The target is eukaryotic translation initiation factor 4 gamma 3-like isoform X1 from Alosa sapidissima, possibly a single domain of it.

Target sequence: MFHRVMKKLRQISIHSELHLRAVVEMVTERAIAEPKFSKVYADLCCCMKGLKVPMAEKRGTTLNFQKLLLNCCKMEFERAVEQVEERQIEDRQRHLEEGLEKTCVEVQQRSLGIFKFIGELFKLKMVSEGIIHDCIVRLLKKSKSLRLKSTSTGHFNPLWSLCVLLCTTGKDLDFERAKPRMDQYFNQMKNPPTGFISCCRMWLI

Starting nanobody, numbered sequentially: QVQLQESGGGLVQAGGSLRLSCAVSGITSSSYYAYWYRQAPGKQRELVAIILSPSLKFYADSAKGRFTISRDNTKNTVYLQMDNLKPEDTAVYYCNAEDEDDEYWGQGTQVTVSS

A model of the two together, with the target as the first chain:
């Protein structure tokens, strides 16, 4: 449904900062919620990457679609990852244990969705390799942080999001440049998720 | 079975106003996005307005500032308020709705703007 809406939006001239922001936020949310259409949404974003509008508050400065999209993706990544610990604290009461499990599953699903979308955007050169490396580093840091707390949810593992990101980017990522960092992490990993190393070898090695 | 039925077209003098209505049946008001298209004689059908939510509406440059798309979910009806009409707005206007599965079209309503 929404991917057909995006095709119609291309027929309409977008001239306001408010409308451009609204389109970017909707595309990002839909790509997260519907990962099976993630490539379609990324392709549509690529078709709109040259859109620019004047900024309402900064004269002589333009706001472009691609910069807004990257900022929105960054915000969604940070929200999804950072909210896991906050929701776990809020849901620790006995009466909310079912709510805790649902919350962790939802956060994991959204995390998989955003990293698949970022990977598709990278393949279209909408996202820089530097941003992909930042995502890898943050996912590795989050995985270490969660393991050090000795709390296990079983339903959230940042390494599955890393697997999705690496599988989606495939050979388009400069593997030689990333390899020393990945080797270092694998050497320090005590209990990798079942199938993680095999998944990464299949798509990267 | 989904049906869209436009009404409210007619003849109006330049500078006048018309309100088009599109009665939607066969789908619930929360399950579709709505659009208005128009087709002038000898031209291709063109998108005029989009409504995705009460606060998220888009317009073609030719309609911006003069046309307003809206909807009434209790009546399952989509509207196009057209103000300050010009002879170049003369066209058949079509209601279009899109749900998860498919895209639906009305039969069209004629709008004629005389100078």
């Amino acid at each position: 449904m929404f991917h057909r809406v995006m095709k119609k939006l291309r027929q309409i001239s977008i001239h306001s900062e408010l409308h451009l922001r609204a389109v970017v936020e909707m595309v990002t949310e839909r790509a997260i919620a519907e990962p099976k259409f993630s490539k379609v949404y990324a392709d549509l974003c690529c078709c709109m990457k040259g859109l620019k509008v004047p900024m309402a508050e900064k004269r002589g400065t333009t706001l472009n679609f691609q910069k807004l999209l990257l900022n929105c993706c960054k915000m969604e990544f940070e929200r999804a990852v950072e909210q896991v610990e906050e929701r776990q604290i809020e849901d620790r009461q006995r009466h909310l244990e079912e709510g805790l499990e649902k919350t962790c599953v939802e956060v994991q699903q959204r995390s998989l969705g955003i990293f698949k979308f970022i990977g598709e955007l990278f393949k279209l050169k909408m996202v820089s390799e530097g941003i992909i490396h930042d995502c890898i580093v943050r996912l590795l840091k989050k995985s270490k942080s969660l393991r050090l707390k000795s709390t296990s949810t079983g339903h959230f593992n940042p390494l599955w999001s890393l697997c999705v990101l690496l599988c989606t980017t495939g050979k388009d990522l400069d593997f030689e440049r990333a390899k020393p960092r990945m080797d270092q992490y694998f050497n320090q990993m005590k209990n990798p998720p079942t199938g993680f190393i095999s998944c990464c070898r299949m798509w990267l090695i | 079975q989904v049906q869209l039925q436009e009404s409210g077209g007619g003849l109006v003098q330049a500078g006048g106003s018309l309100r088009l209505s599109c009665a939607v049946s066969g789908i619930t008001s929360s399950s579709y996005y709505a659009y208005w298209y128009r087709q002038a004689p000898g031209k291709q059908r063109e998108l005029v307005a989009i409504i995705l939510s009460p606060s998220l509406k888009f317009y073609a440059d030719s309609a911006k500032g003069r046309f307003t798309i809206s909807r009434d979910n209790t009546k399952n009806t989509v509207y196009l308020q057209m103000d300050n009409l010009k002879p170049e707005d003369t066209a058949v206007y079509y209601c279009n709705a899109e749900d998860e599965d498919d895209e639906y079209w009305g039969q069209g309503t004629q709008v004629t703007v005389s100078s």

All structures and binding effects here are computed and would need experiments to confirm them.

## D102G in CDR3

Does D102G help or hinder binding, compared with the starting design, our first baseline? Neither, the prediction says. Aspartate and glycine both only graze target R4, so this side chain seems to contribute little. Binder E100 loses its backbone hydrogen bond to R4 without apparent cost. The baseline stays.

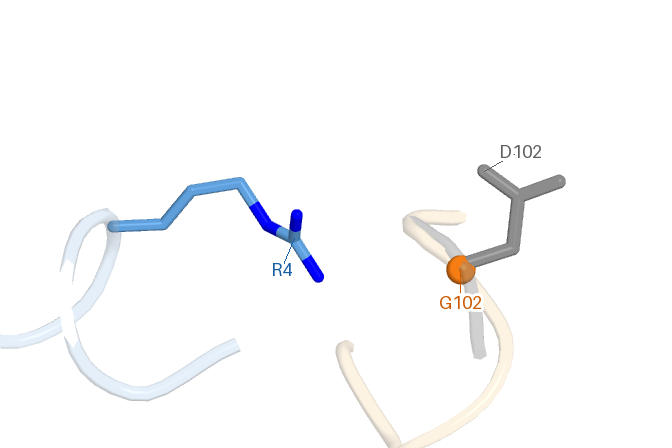
D102G near target R4, with the old side chain gray, the new one orange and target residues blue. Dashes in these pictures mark polar contacts in a single prediction; only those that persist from model to model count as bonds in the text.

## E100W in CDR3

How does E100W alter recognition of the target? Predicted recognition worsens, and the edit is dropped. E100 hydrogen-bonds to target R4 through its backbone, whereas the tryptophan variant cannot be placed reliably. The bulky ring may be hard to accommodate here.

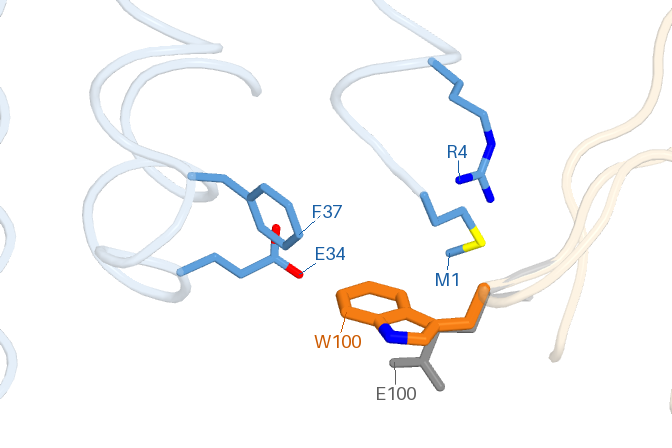
E100W overlaid on the earlier pose, with target M1, R4, E34 and F37.

## Y35Q and E103L

Is Y35Q in CDR1, with E103L in CDR3, an upgrade? No, it is a predicted downgrade, so the baseline stands. Binder Y35 packs against target K8, and binder E103 forms a salt bridge with it. The variant has no dependable pose. Removing both a ring and a charge from around that lysine could explain this, though either edit might be responsible.

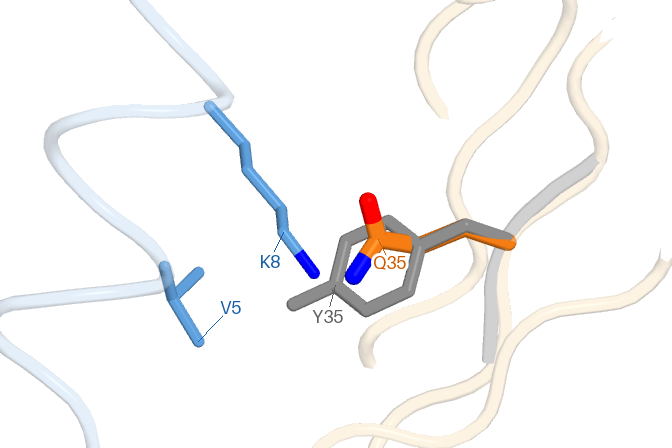
Y35Q overlaid on the earlier pose, with target V5 and K8.

## N96E in CDR3

What is the net effect of N96E on binding? Essentially none is predicted, and N96 stays. Its hydrogen bond to target K8 becomes a salt bridge. K8 already pairs with binder E98 and E103, so another acid may add little.

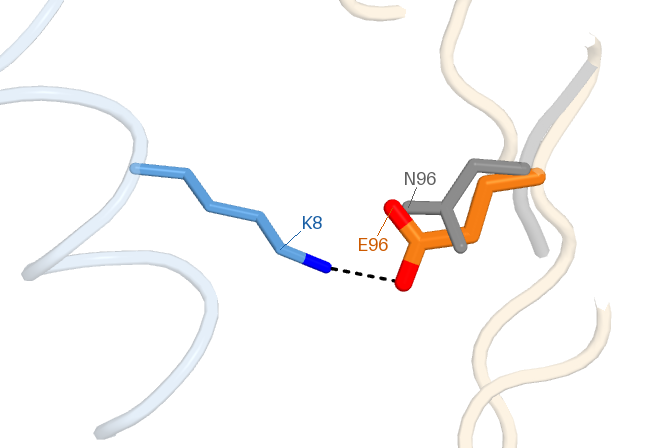
N96E beside target K8.

## N96L in CDR3

Would you expect N96L to loosen the binder's hold? No, the modelled hold is about the same, and the baseline remains. Leucine trades the hydrogen bond for packing against target K8. Lysine offers both a charged tip and a greasy stem, which may be why amide, acid and hydrocarbon serve about equally here.

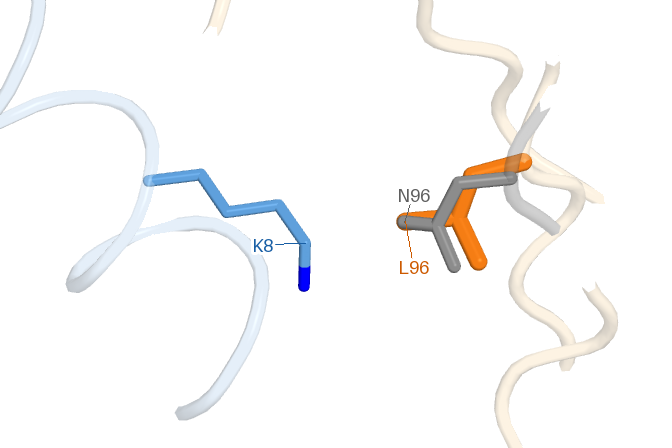
N96L beside target K8.

## E100Q in CDR3

Would the E100Q variant outcompete the baseline? Probably not; they look evenly matched in the prediction, so E100 is retained. Glutamine rests against target M1 instead of making the backbone bond to target R4. Both charge and bond appear dispensable, which points to size or shape as tryptophan's problem.

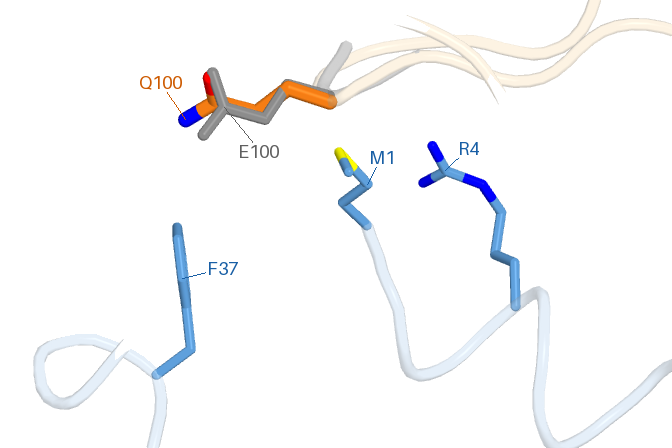
E100Q with target M1, R4 and F37.

## S53F and K57T in CDR2

What is your verdict on S53F with K57T? The pair is a predicted help and becomes the baseline. Binder S53 has no consistent contact, while F53 just reaches target V40 and Y41. Binder T57 gives up K57's backbone hydrogen bond to target H19, and binder D99 and E100 lose theirs to target R4. A ring approaching a hydrophobic patch could be useful, but such light contacts hardly explain the gain, and neither edit is tested alone.

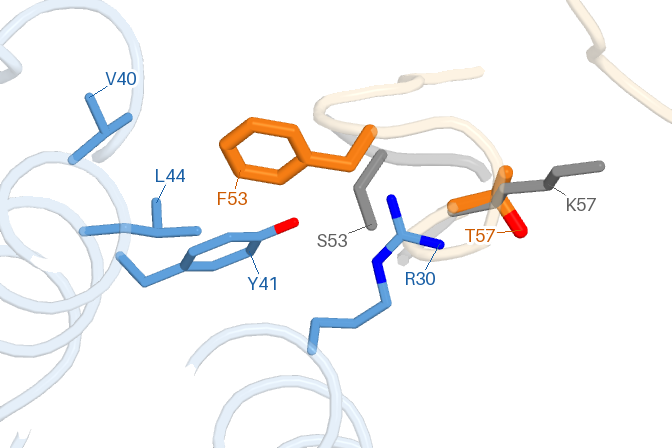
S53F and K57T with target R30, V40, Y41 and L44.

## S55Y and L56Y in CDR2

How do S55Y and L56Y together change recognition? Modelled recognition becomes far worse, and both are discarded. In the baseline, binder S55 brushes target M26 and R30, and binder L56 lies against target M26 and V27. With two tyrosines, no convincing pose emerges. One or both rings may crowd this target helix.

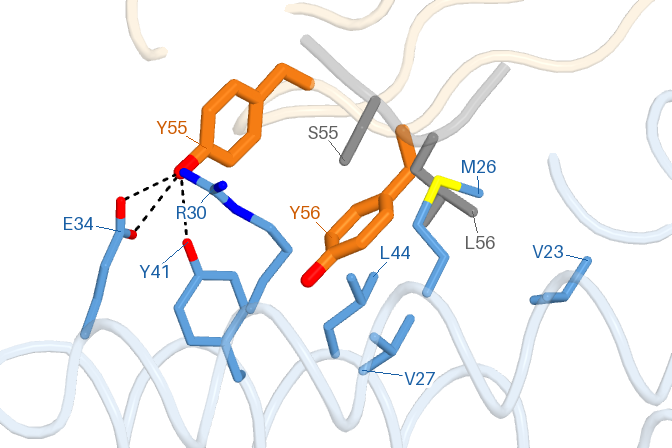
S55Y and L56Y with target V23, M26, V27 and R30.

## P54I and D102Y

Does P54I in CDR2, with D102Y in CDR3, upgrade the baseline? No, it is a predicted sideways move and is not kept. Binder position 54 swaps a glancing contact with target R30 for one with target E34. Binder Y102, like aspartate, only skims target R4. Neither new side chain seems to find much to grip.

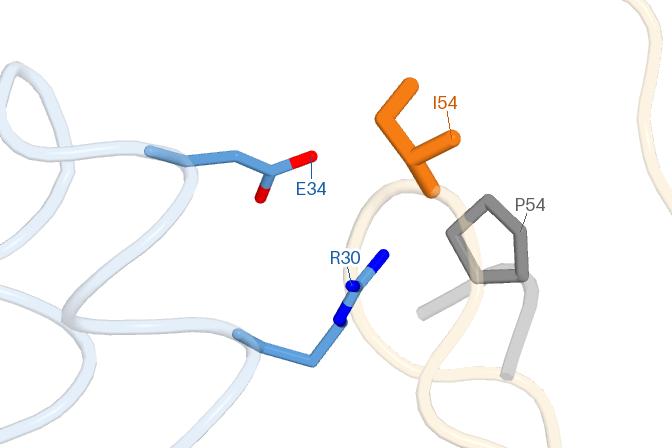
P54I near target R30 and E34.

## I50T in CDR2

What does I50T do to binding overall? It brings a large predicted loss, so I50 stays. The isoleucine packs against target K8 and I12, and the threonine variant lacks a trustworthy pose. Threonine is also branched, but smaller and polar, suggesting that this spot needs a substantial hydrophobic side chain.

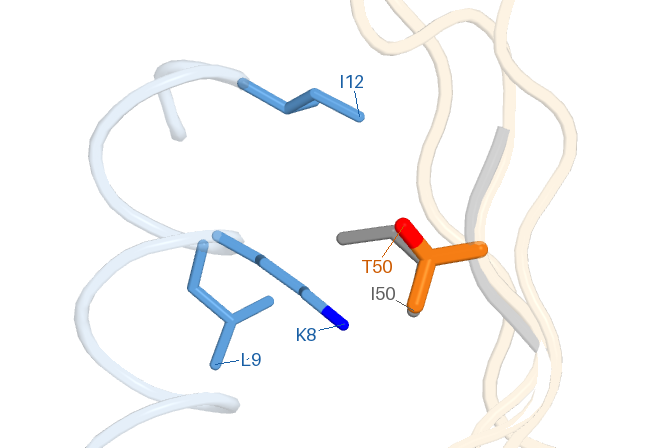
I50T overlaid on the earlier pose, with target K8, L9 and I12.

## L52F and E98D

Would L52F in CDR2, with E98D in CDR3, loosen the hold? No, the computed hold tightens, and this variant becomes the baseline. Binder F52 keeps leucine's contacts with target V5 and L44 and adds target L9. Binder D98, though shorter than glutamate, preserves the salt bridges to target R4 and K8. Elsewhere, binder Y33 exchanges target F2 for L44, and binder F58 gains target M26. Fuller hydrophobic packing is a plausible cause, but the two edits cannot be credited separately.

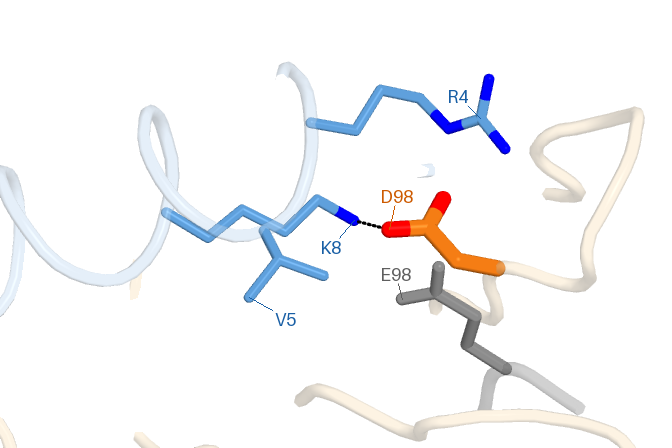
E98D with target R4, V5 and K8.

## Y35Q and P54V

Would a variant carrying Y35Q in CDR1 and P54V in CDR2 outcompete the baseline? No, it is predicted to lose badly and is set aside. Binder Y35 lies along target K8, and binder P54 now nestles against target F37 and Y41. The variant's pose is too uncertain to read. Losing the tyrosine ring or proline's rigidity could be to blame, although isoleucine at 54 is tolerated in an earlier variant.

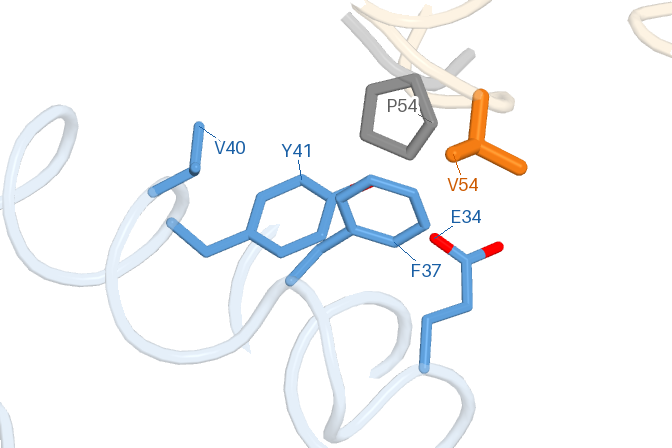
P54V with target E34, F37, V40 and Y41.

## Y33L and Y35Q in CDR1

Do Y33L and Y35Q together help or hinder? They are a major predicted hindrance, leaving the baseline in place. Binder Y33 covers target M1, V5 and L44, while Y35 meets target K8. Without these rings, no reliable pose is found. Every variant containing Y35Q fares worse, which casts suspicion on it, but it never appears alone.

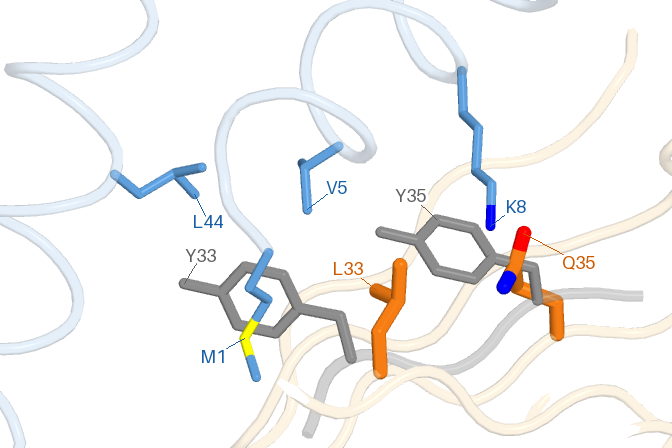
Y33L and Y35Q with target M1, V5, K8 and L44.

## S55D in CDR2

How does S55D affect recognition? Predicted recognition improves greatly, making this the baseline. By now, binder S55 hydrogen-bonds to target R30 through both backbone and side chain. Aspartate instead forms a salt bridge with R30 and packs against target M26. Binder L56 gains target V23, binder F58 shifts from target M26 to I14 and M48, and binder P54 loses target F37. A compact acid facing the arginine probably anchors the loop and lets its neighbours settle.

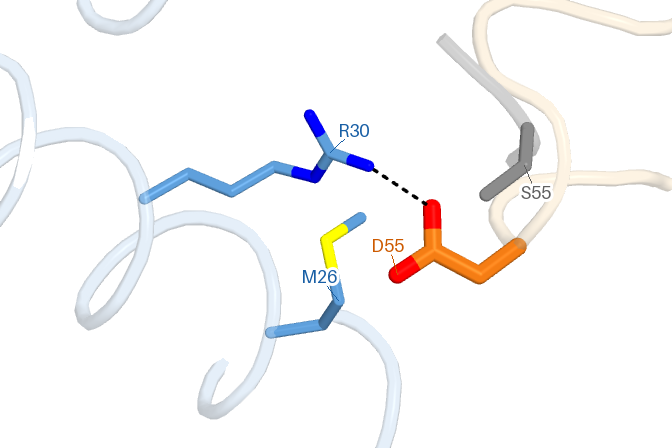
S55D with target M26 and R30.

## S30G in CDR1

Is S30G an upgrade? No, the prediction makes it a sideways move, and S30 stays. Neither serine nor glycine keeps any lasting contact with the target, so there is probably little to gain or lose.

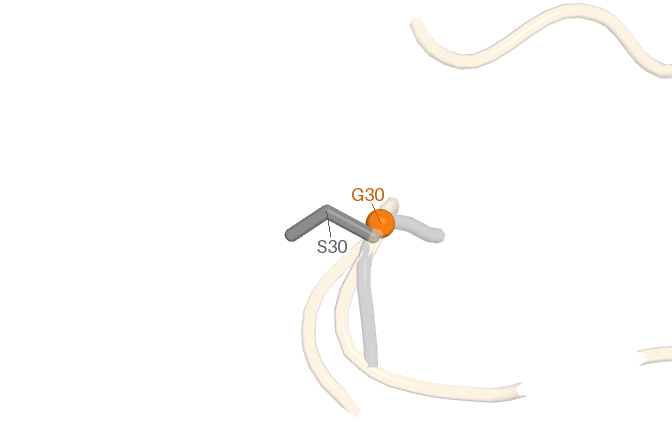
S30G, with no target residue close enough to draw.

## What this target wants

The best design carries L52F, S53F, D55 in place of S55, K57T and E98D. It is predicted to bind far better than the start, with moderate confidence in its interface.

Its sequence: QVQLQESGGGLVQAGGSLRLSCAVSGITSSSYYAYWYRQAPGKQRELVAIIFFPDLTFYADSAKGRFTISRDNTKNTVYLQMDNLKPEDTAVYYCNADDEDDEYWGQGTQVTVSS

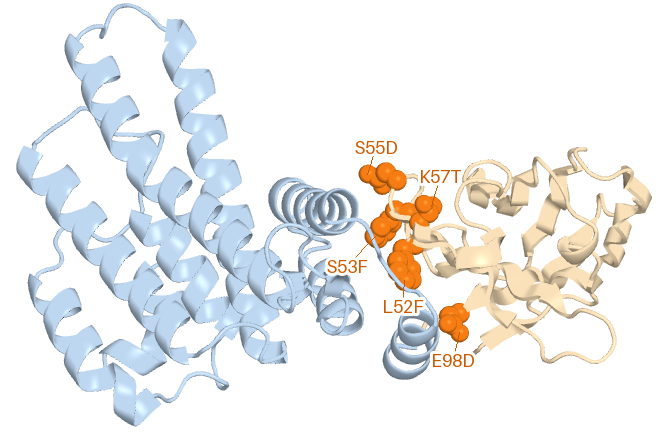
The final complex, with the target pale blue, the binder pale orange and the changed side chains as orange spheres.

The predictions favor a hydrophobic core centred on CDR2. Binder I50, F52 and F58, with framework L47, together cover target V5, L9, I12 and L44. Binder F53 reaches target Y41, L56 meets target V23 and M26, and Y33 and Y35 lay their rings against target V5 and K8 respectively.

Around this core, they favor acids facing the target's basic residues: binder D55 at target R30, the clearest single gain, and binder D98 and E103 at target R4 and K8. Binder positions 30, 96 and 102 tolerate the alternatives tried.

The predictions argue against a small polar residue at binder position 50, tryptophan at 100, paired tyrosines at 55 and 56, and combinations that remove the ring at 35.